Reshaping a nanobody against a bacterial hydroxysteroid dehydrogenase

A tyrosine is the only aromatic residue in this site on bacterial 3-alpha-(or 20-beta)-hydroxysteroid dehydrogenase, a surface that also offers helical leucines, several glutamines and a loop rich in small residues. The binder is a nanobody. Every structure and binding effect described here is computed, and none comes from an experiment.

The target sequence: MELSGQVAVVTGGASGLGLATTQALRAAGAKVVILDLPRSDGQRLEDEDPANIRFAPADVRKEEQVSAALDIAAELGPLRVAVNCAGTGAGIRVVSKTGPHPLADFQRVIDINLVGSFNVIRLAAERMQQQPLLGEERGVIINTASVAAYDGQIGQAAYSASKSGIVGLTLPVARELASTQIRVNTIAPGLFDTPLLASLPEAARQSLGQQVPHPSRLGNPAEYAALVAHIVSNPMINGETIRVDGAIRMTAR

The starting nanobody: QVQLQESGGGLVQAGGSLRLSCKASGITYKFDIMTWYRQAPGKERELVALIFKDGFRNTVDSVKGRFTISRDNVQNTVYLEMNNLKPEDTAVYYCNAILVRTKKEYWGQGTQVTVSS

Residues are numbered sequentially along each chain, not by an antibody scheme. Each step makes substitutions in the reference, meaning the best nanobody so far, and is judged against it.

What happens when arginine 57 goes to lysine and asparagine 58 to tyrosine? Both lie in the binder's CDR2 loop. Arg57 hydrogen-bonds with the target's Gln153 and Ile154 and rests against Ile154 and Arg253, while Asn58 touches the target's Leu208.

Predicted affinity increases, and this variant becomes the reference. Lys57 keeps the hydrogen bonds and the Arg253 contact. Tyr58 lies across the target's Ser207, Leu208 and Gln211, hydrogen-bonding to the side chain and backbone of Ser207. A ring with a polar tip plausibly suits this partly polar helix, although the two substitutions are not tested separately.

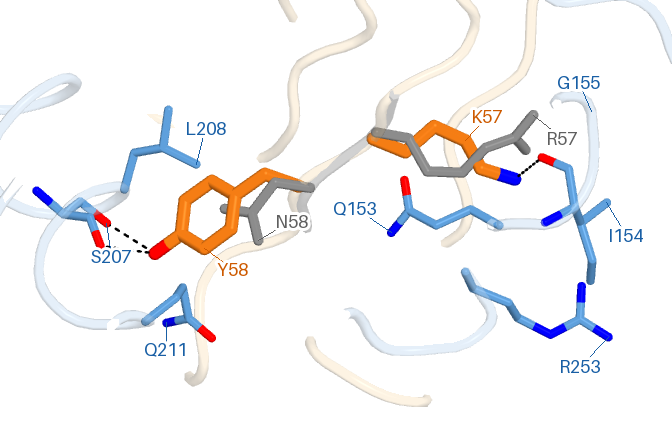
Arginine 57 to lysine and asparagine 58 to tyrosine, with old side chains gray, new ones orange, and target residues including Gln153, Ser207 and Leu208 blue. These views use one predicted model apiece and draw its polar contacts as dashes; the text counts only contacts that most of the models share.

How does the binder fare with aspartate 54 to leucine and tyrosine 58 to histidine? Asp54, also in CDR2, sits against the target's Gly89, and Tyr58 holds the helix around Ser207.

Predicted affinity is far lower, and the reference stands. The variant cannot be placed reliably on the target, so there are no contacts to show which substitution is responsible.

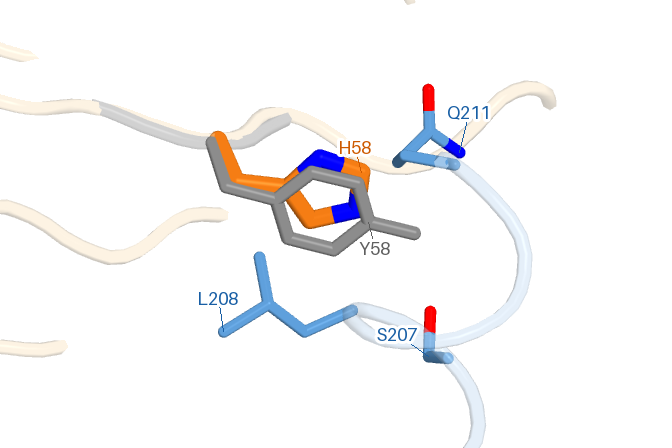
Tyrosine 58 to histidine, overlaid on the reference pose beside the target's Ser207, Leu208 and Gln211.

What follows from glycine 55 to glutamine with tyrosine 58 to isoleucine? Gly55 in CDR2 only grazes the target's Ala90, Gly91, Gln153, Ile154 and Gln156, whereas Tyr58 is hydrogen-bonded to Ser207.

The pair is expected to hurt badly and is dropped. No dependable binding geometry emerges. Isoleucine cannot reproduce the tyrosine's hydrogen bonds, and glutamine may crowd the target loops beside position 55, but both explanations are conjecture.

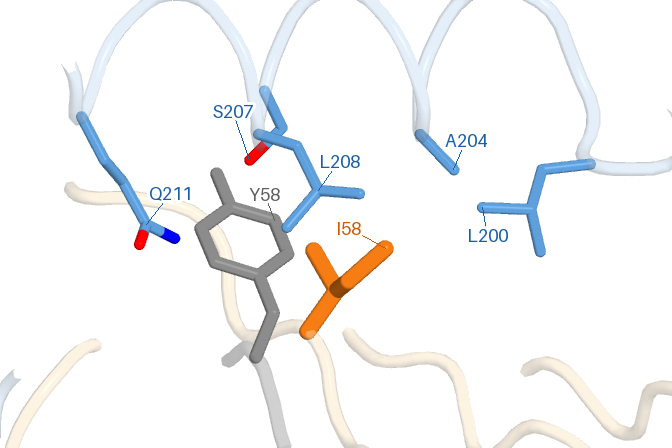
Tyrosine 58 to isoleucine, with the target's Ala204, Ser207, Leu208 and Gln211.

What is the effect of phenylalanine 56 to tyrosine and lysine 57 to threonine? Phe56 in CDR2 nestles against the target's Leu191, Leu208 and Met250. Lys57 bonds with the target's Gln153 and Ile154 and leans on Arg253.

Predicted affinity is about the same, so the reference is kept. Tyr56 retains the hydrophobic contacts, touches Gln153 and hydrogen-bonds to the target's Gln211. Thr57 gives up Ile154 and Arg253 but bonds further with Gln153, and the binder's Asp54 now meets the target's Tyr159. The gains and losses may simply cancel.

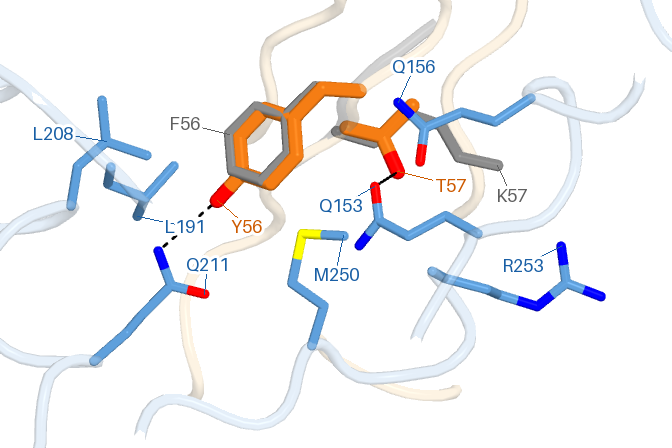
Phenylalanine 56 to tyrosine and lysine 57 to threonine, near the target's Gln153, Leu191, Gln211 and Arg253.

Suppose tyrosine 58 goes to glycine and arginine 101 to serine: what then? Tyr58 covers the target's Ser207, Leu208 and Gln211, while Arg101 in CDR3 lies near the target's Arg39, another positive charge.

This variant is expected to be a much weaker binder and is set aside. Its position on the target is uncertain. Any relief from charge repulsion is probably outweighed by stripping away the side chain at 58.

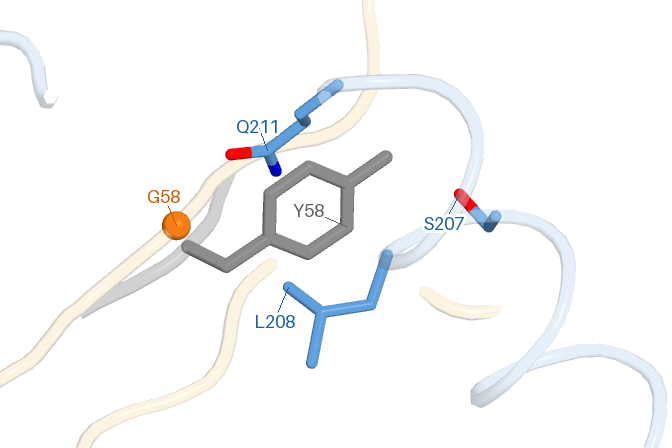
Tyrosine 58 to glycine, facing the target's Ser207, Leu208 and Gln211.

Where does phenylalanine 56 to tyrosine lead when paired with tyrosine 58 to asparagine? Both rings touch the target's Leu208, with Phe56 also reaching Leu191 and Met250, and Tyr58 reaching Ser207 and Gln211.

Predicted affinity decreases, and neither substitution is kept. Tyr56 preserves the packing and adds the target's Gln153, but Asn58 touches only Leu208. Since Tyr56 is tolerated in the fourth step, the lost hold on Ser207 and Gln211 is the likelier cause.

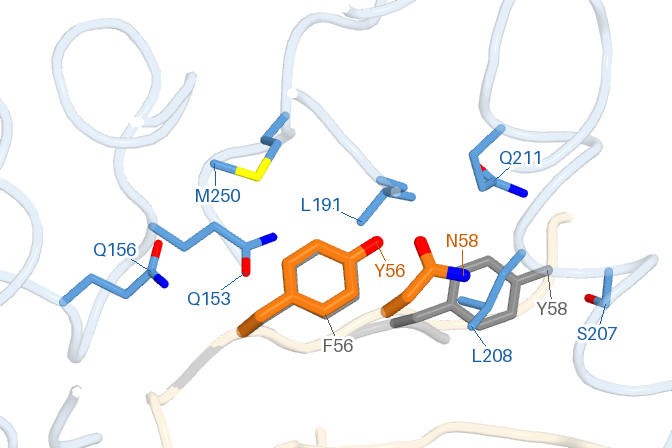
Phenylalanine 56 to tyrosine and tyrosine 58 to asparagine, among the target's Leu191, Ser207, Leu208 and Met250.

And if phenylalanine 56 to tyrosine comes with lysine 57 to proline? Phe56 occupies the hydrophobic patch around the target's Leu191, and the backbone of Lys57 hydrogen-bonds to the target's Gln153.

The result is far inferior by the score and is discarded. No trustworthy pose is available, but this variant differs from that of the fourth step only in having proline for threonine. Proline lacks an amide hydrogen and restricts the backbone, so it may disrupt the bond to Gln153 or the shape of CDR2.

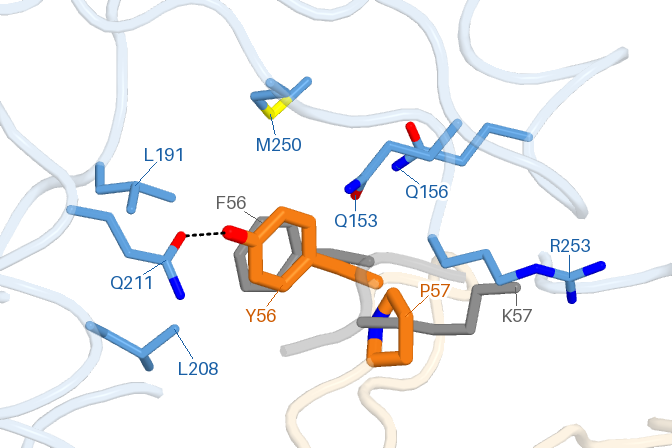
Phenylalanine 56 to tyrosine and lysine 57 to proline, with the target's Gln153, Leu191, Leu208 and Arg253.

What do aspartate 32 to methionine and valine 100 to histidine do? Asp32 in CDR1 just brushes the target's Leu196, and Val100 in CDR3 sits on Pro195 and Leu196.

Predicted affinity decreases sharply, leaving the reference in place. The modelled complex is too uncertain to explain why. A larger, more polar histidine may fit poorly on that nonpolar surface, though the methionine could also be responsible.

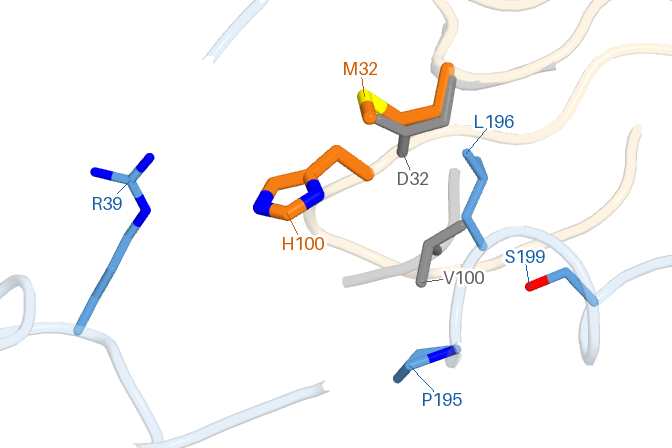
Valine 100 to histidine and aspartate 32 to methionine, overlaid on the reference pose near the target's Pro195 and Leu196.

How do lysine 53 to aspartate and tyrosine 58 to leucine compare with the reference? Lys53 in CDR2 pairs backbone to backbone with the target's Gly91, and Tyr58 bonds to the target's Ser207.

A much weaker binder is expected, and the pair is rejected. With no credible pose, the cause is open. Leucine offers no side-chain hydrogen bond to Ser207, and reversing the charge at 53 may carry its own cost.

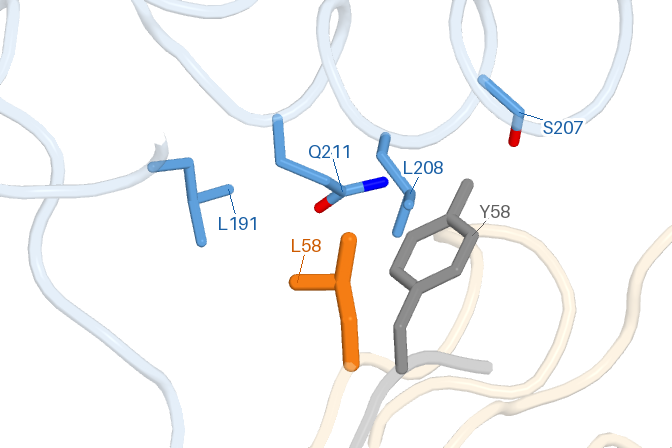
Tyrosine 58 to leucine, next to the target's Leu191, Ser207, Leu208 and Gln211.

What comes of glycine 55 to glutamine with arginine 101 to aspartate? Gly55 lightly contacts the target loops around Gly91 and Gln156, and Arg101 is close to the target's Arg39.

Predicted affinity is lower, so the reference stays. Aspartate could in principle attract Arg39, but the variant has no reliable placement to show this. Gln55 now appears in two unfavorable variants, which hints that room there is limited.

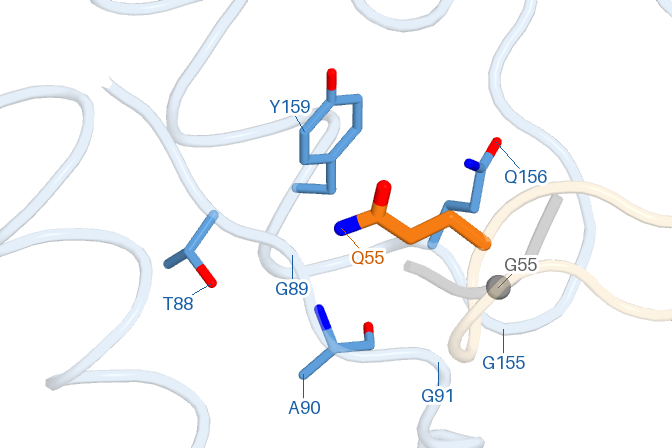
Glycine 55 to glutamine, overlaid on the reference pose among the target's Ala90, Gly91, Gln156 and Tyr159.

How does the interface respond to glycine 55 to valine and phenylalanine 56 to tryptophan? Gly55 skims the target's Gly91 and its surroundings, while Phe56 contacts the target's Leu191, Leu208 and Met250.

The combination is expected to hurt and is not carried forward. The binder shifts, with Val55 against Gly91 and Trp56 against the target's Ala204 and Leu208, away from Leu191 and Met250. The binder's Ile33 trades the target's Leu196 for Ser199, and its Leu47 trades Ala204 for Pro201. The added bulk seems to push CDR2 out of its seat.

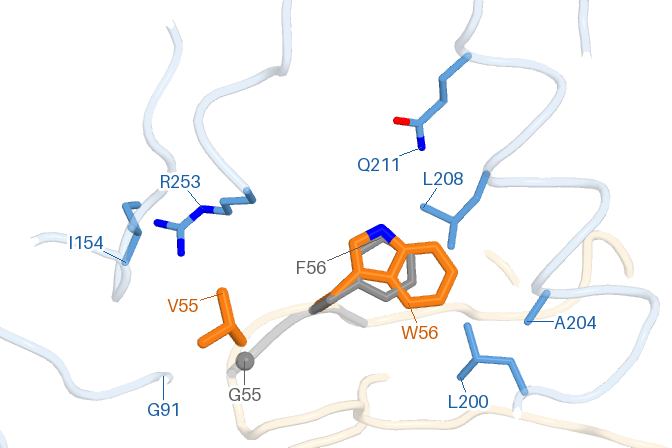
Phenylalanine 56 to tryptophan and glycine 55 to valine, with the old binder overlaid on the new pose, near the target's Gly91, Ala204 and Leu208.

What about tyrosine 58 to histidine together with isoleucine 98 to arginine? Tyr58 bonds to the target's Ser207, and Ile98 in CDR3 rests on the target's Ser199.

Predicted affinity is essentially unchanged, and the reference remains. His58 covers the same helix residues and hydrogen-bonds to Ser207 and Gln211, while Arg98 bonds to the backbone of Ser199. Another polar ring can apparently stand in for tyrosine. That casts suspicion on Leu54 in the second step, unless Arg98 is masking a loss here.

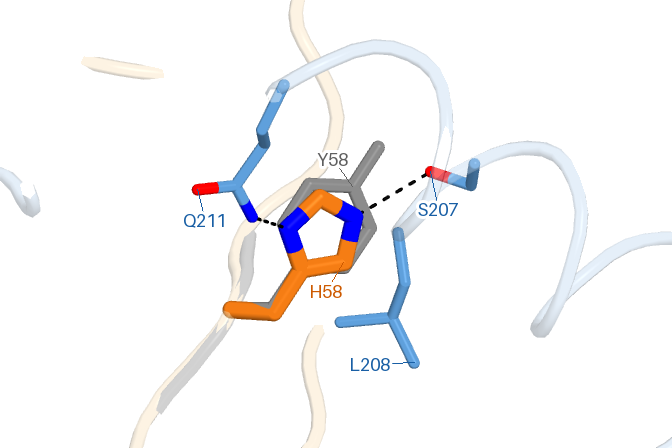
Tyrosine 58 to histidine, alongside the target's Ser207, Leu208 and Gln211.

What results from phenylalanine 52 to methionine and aspartate 54 to methionine? Phe52 in CDR2 lies against the target's Leu196 and Leu197, and Asp54 against its Gly89.

This variant is expected to be a stronger binder and becomes the reference. Met52 keeps both leucines and adds the target's Leu200, while Met54 extends from Gly89 to Ala90, Gln156 and Tyr159. The pose shifts, bringing the binder's Lys30, Asp32 and Ile33 onto the target's Ala90, Leu196 and Ser199, respectively. The binder's Lys57 loses Arg253 and its backbone bond to Gln153, and Leu47 leaves Ala204. Flexible, unbranched methionine may fit at 54 where leucine would not, but neither substitution can be credited alone.

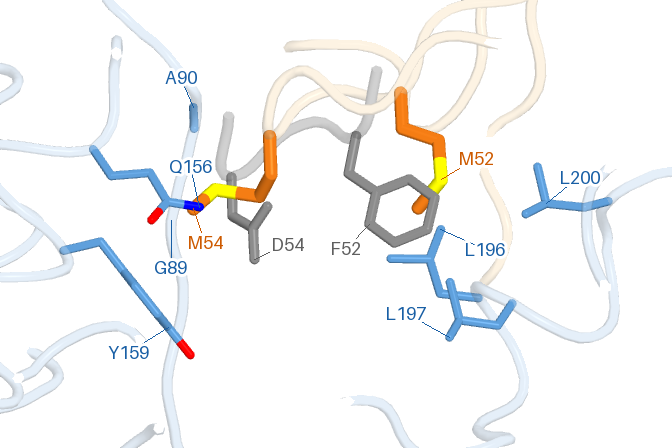
Aspartate 54 to methionine and phenylalanine 52 to methionine, with the target's Gly89, Tyr159, Leu196 and Leu200.

How do phenylalanine 56 to methionine and threonine 102 to arginine fare? In the shifted pose Phe56 makes only glancing contact with the target's Leu208, and Thr102 in CDR3 has no lasting partner.

Predicted affinity is higher, and both substitutions are kept. Met56 settles against the target's Leu191 and Leu208, while Arg102 sits near the like-charged Arg39 of the target. Restored hydrophobic packing is the more natural explanation, though the step does not isolate it.

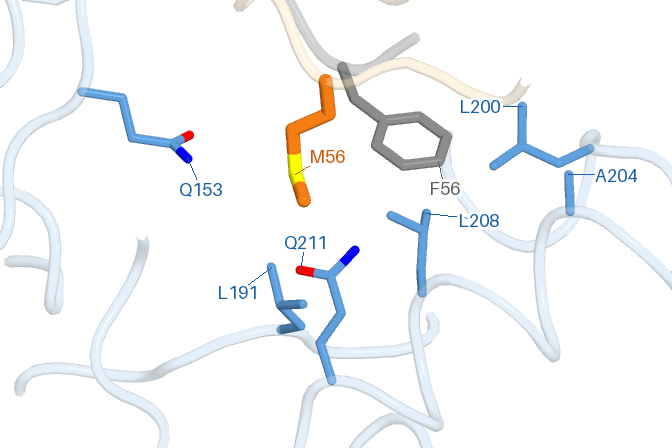
Phenylalanine 56 to methionine, near the target's Leu191, Leu200 and Leu208.

The best design overall carries Met52, Met54, Met56, Lys57, Tyr58 and Arg102. It is far superior to the start by the score, and its interface is predicted with moderate confidence.

Its sequence: QVQLQESGGGLVQAGGSLRLSCKASGITYKFDIMTWYRQAPGKERELVALIMKMGMKYTVDSVKGRFTISRDNVQNTVYLEMNNLKPEDTAVYYCNAILVRRKKEYWGQGTQVTVSS

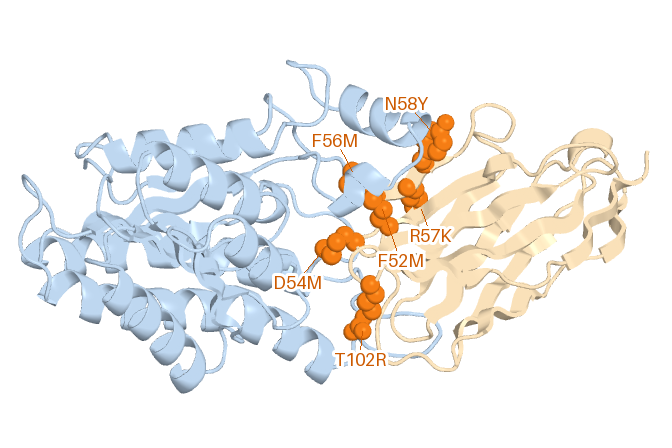
The whole final complex, with the target pale blue, the binder pale orange and side chains that differ from the start as orange spheres.

Against this target, the predictions favor an interface carried mainly by CDR2. They prefer flexible hydrophobic side chains at binder positions 52, 54 and 56, facing the target's Leu196, Leu197 and Leu200, the surface between Gly89 and Tyr159, and Leu191 and Leu208, respectively. Position 58 does best with a polar ring, tyrosine or perhaps histidine, although in the final pose Tyr58 rests on the target's Ala203, Ala204 and Ser207 without its earlier hydrogen bonds. The binder's Ile33 and Val100 add nonpolar cover around Leu196, and the backbone at 53 pairs with the target's Gly91.

The predictions disfavor proline at binder position 57. With less certainty, because the substitutions come in pairs, they also disfavor nonaromatic residues at 58, glutamine or valine in place of Gly55, leucine at 54, tryptophan at 56, and methionine at 32 combined with histidine at 100.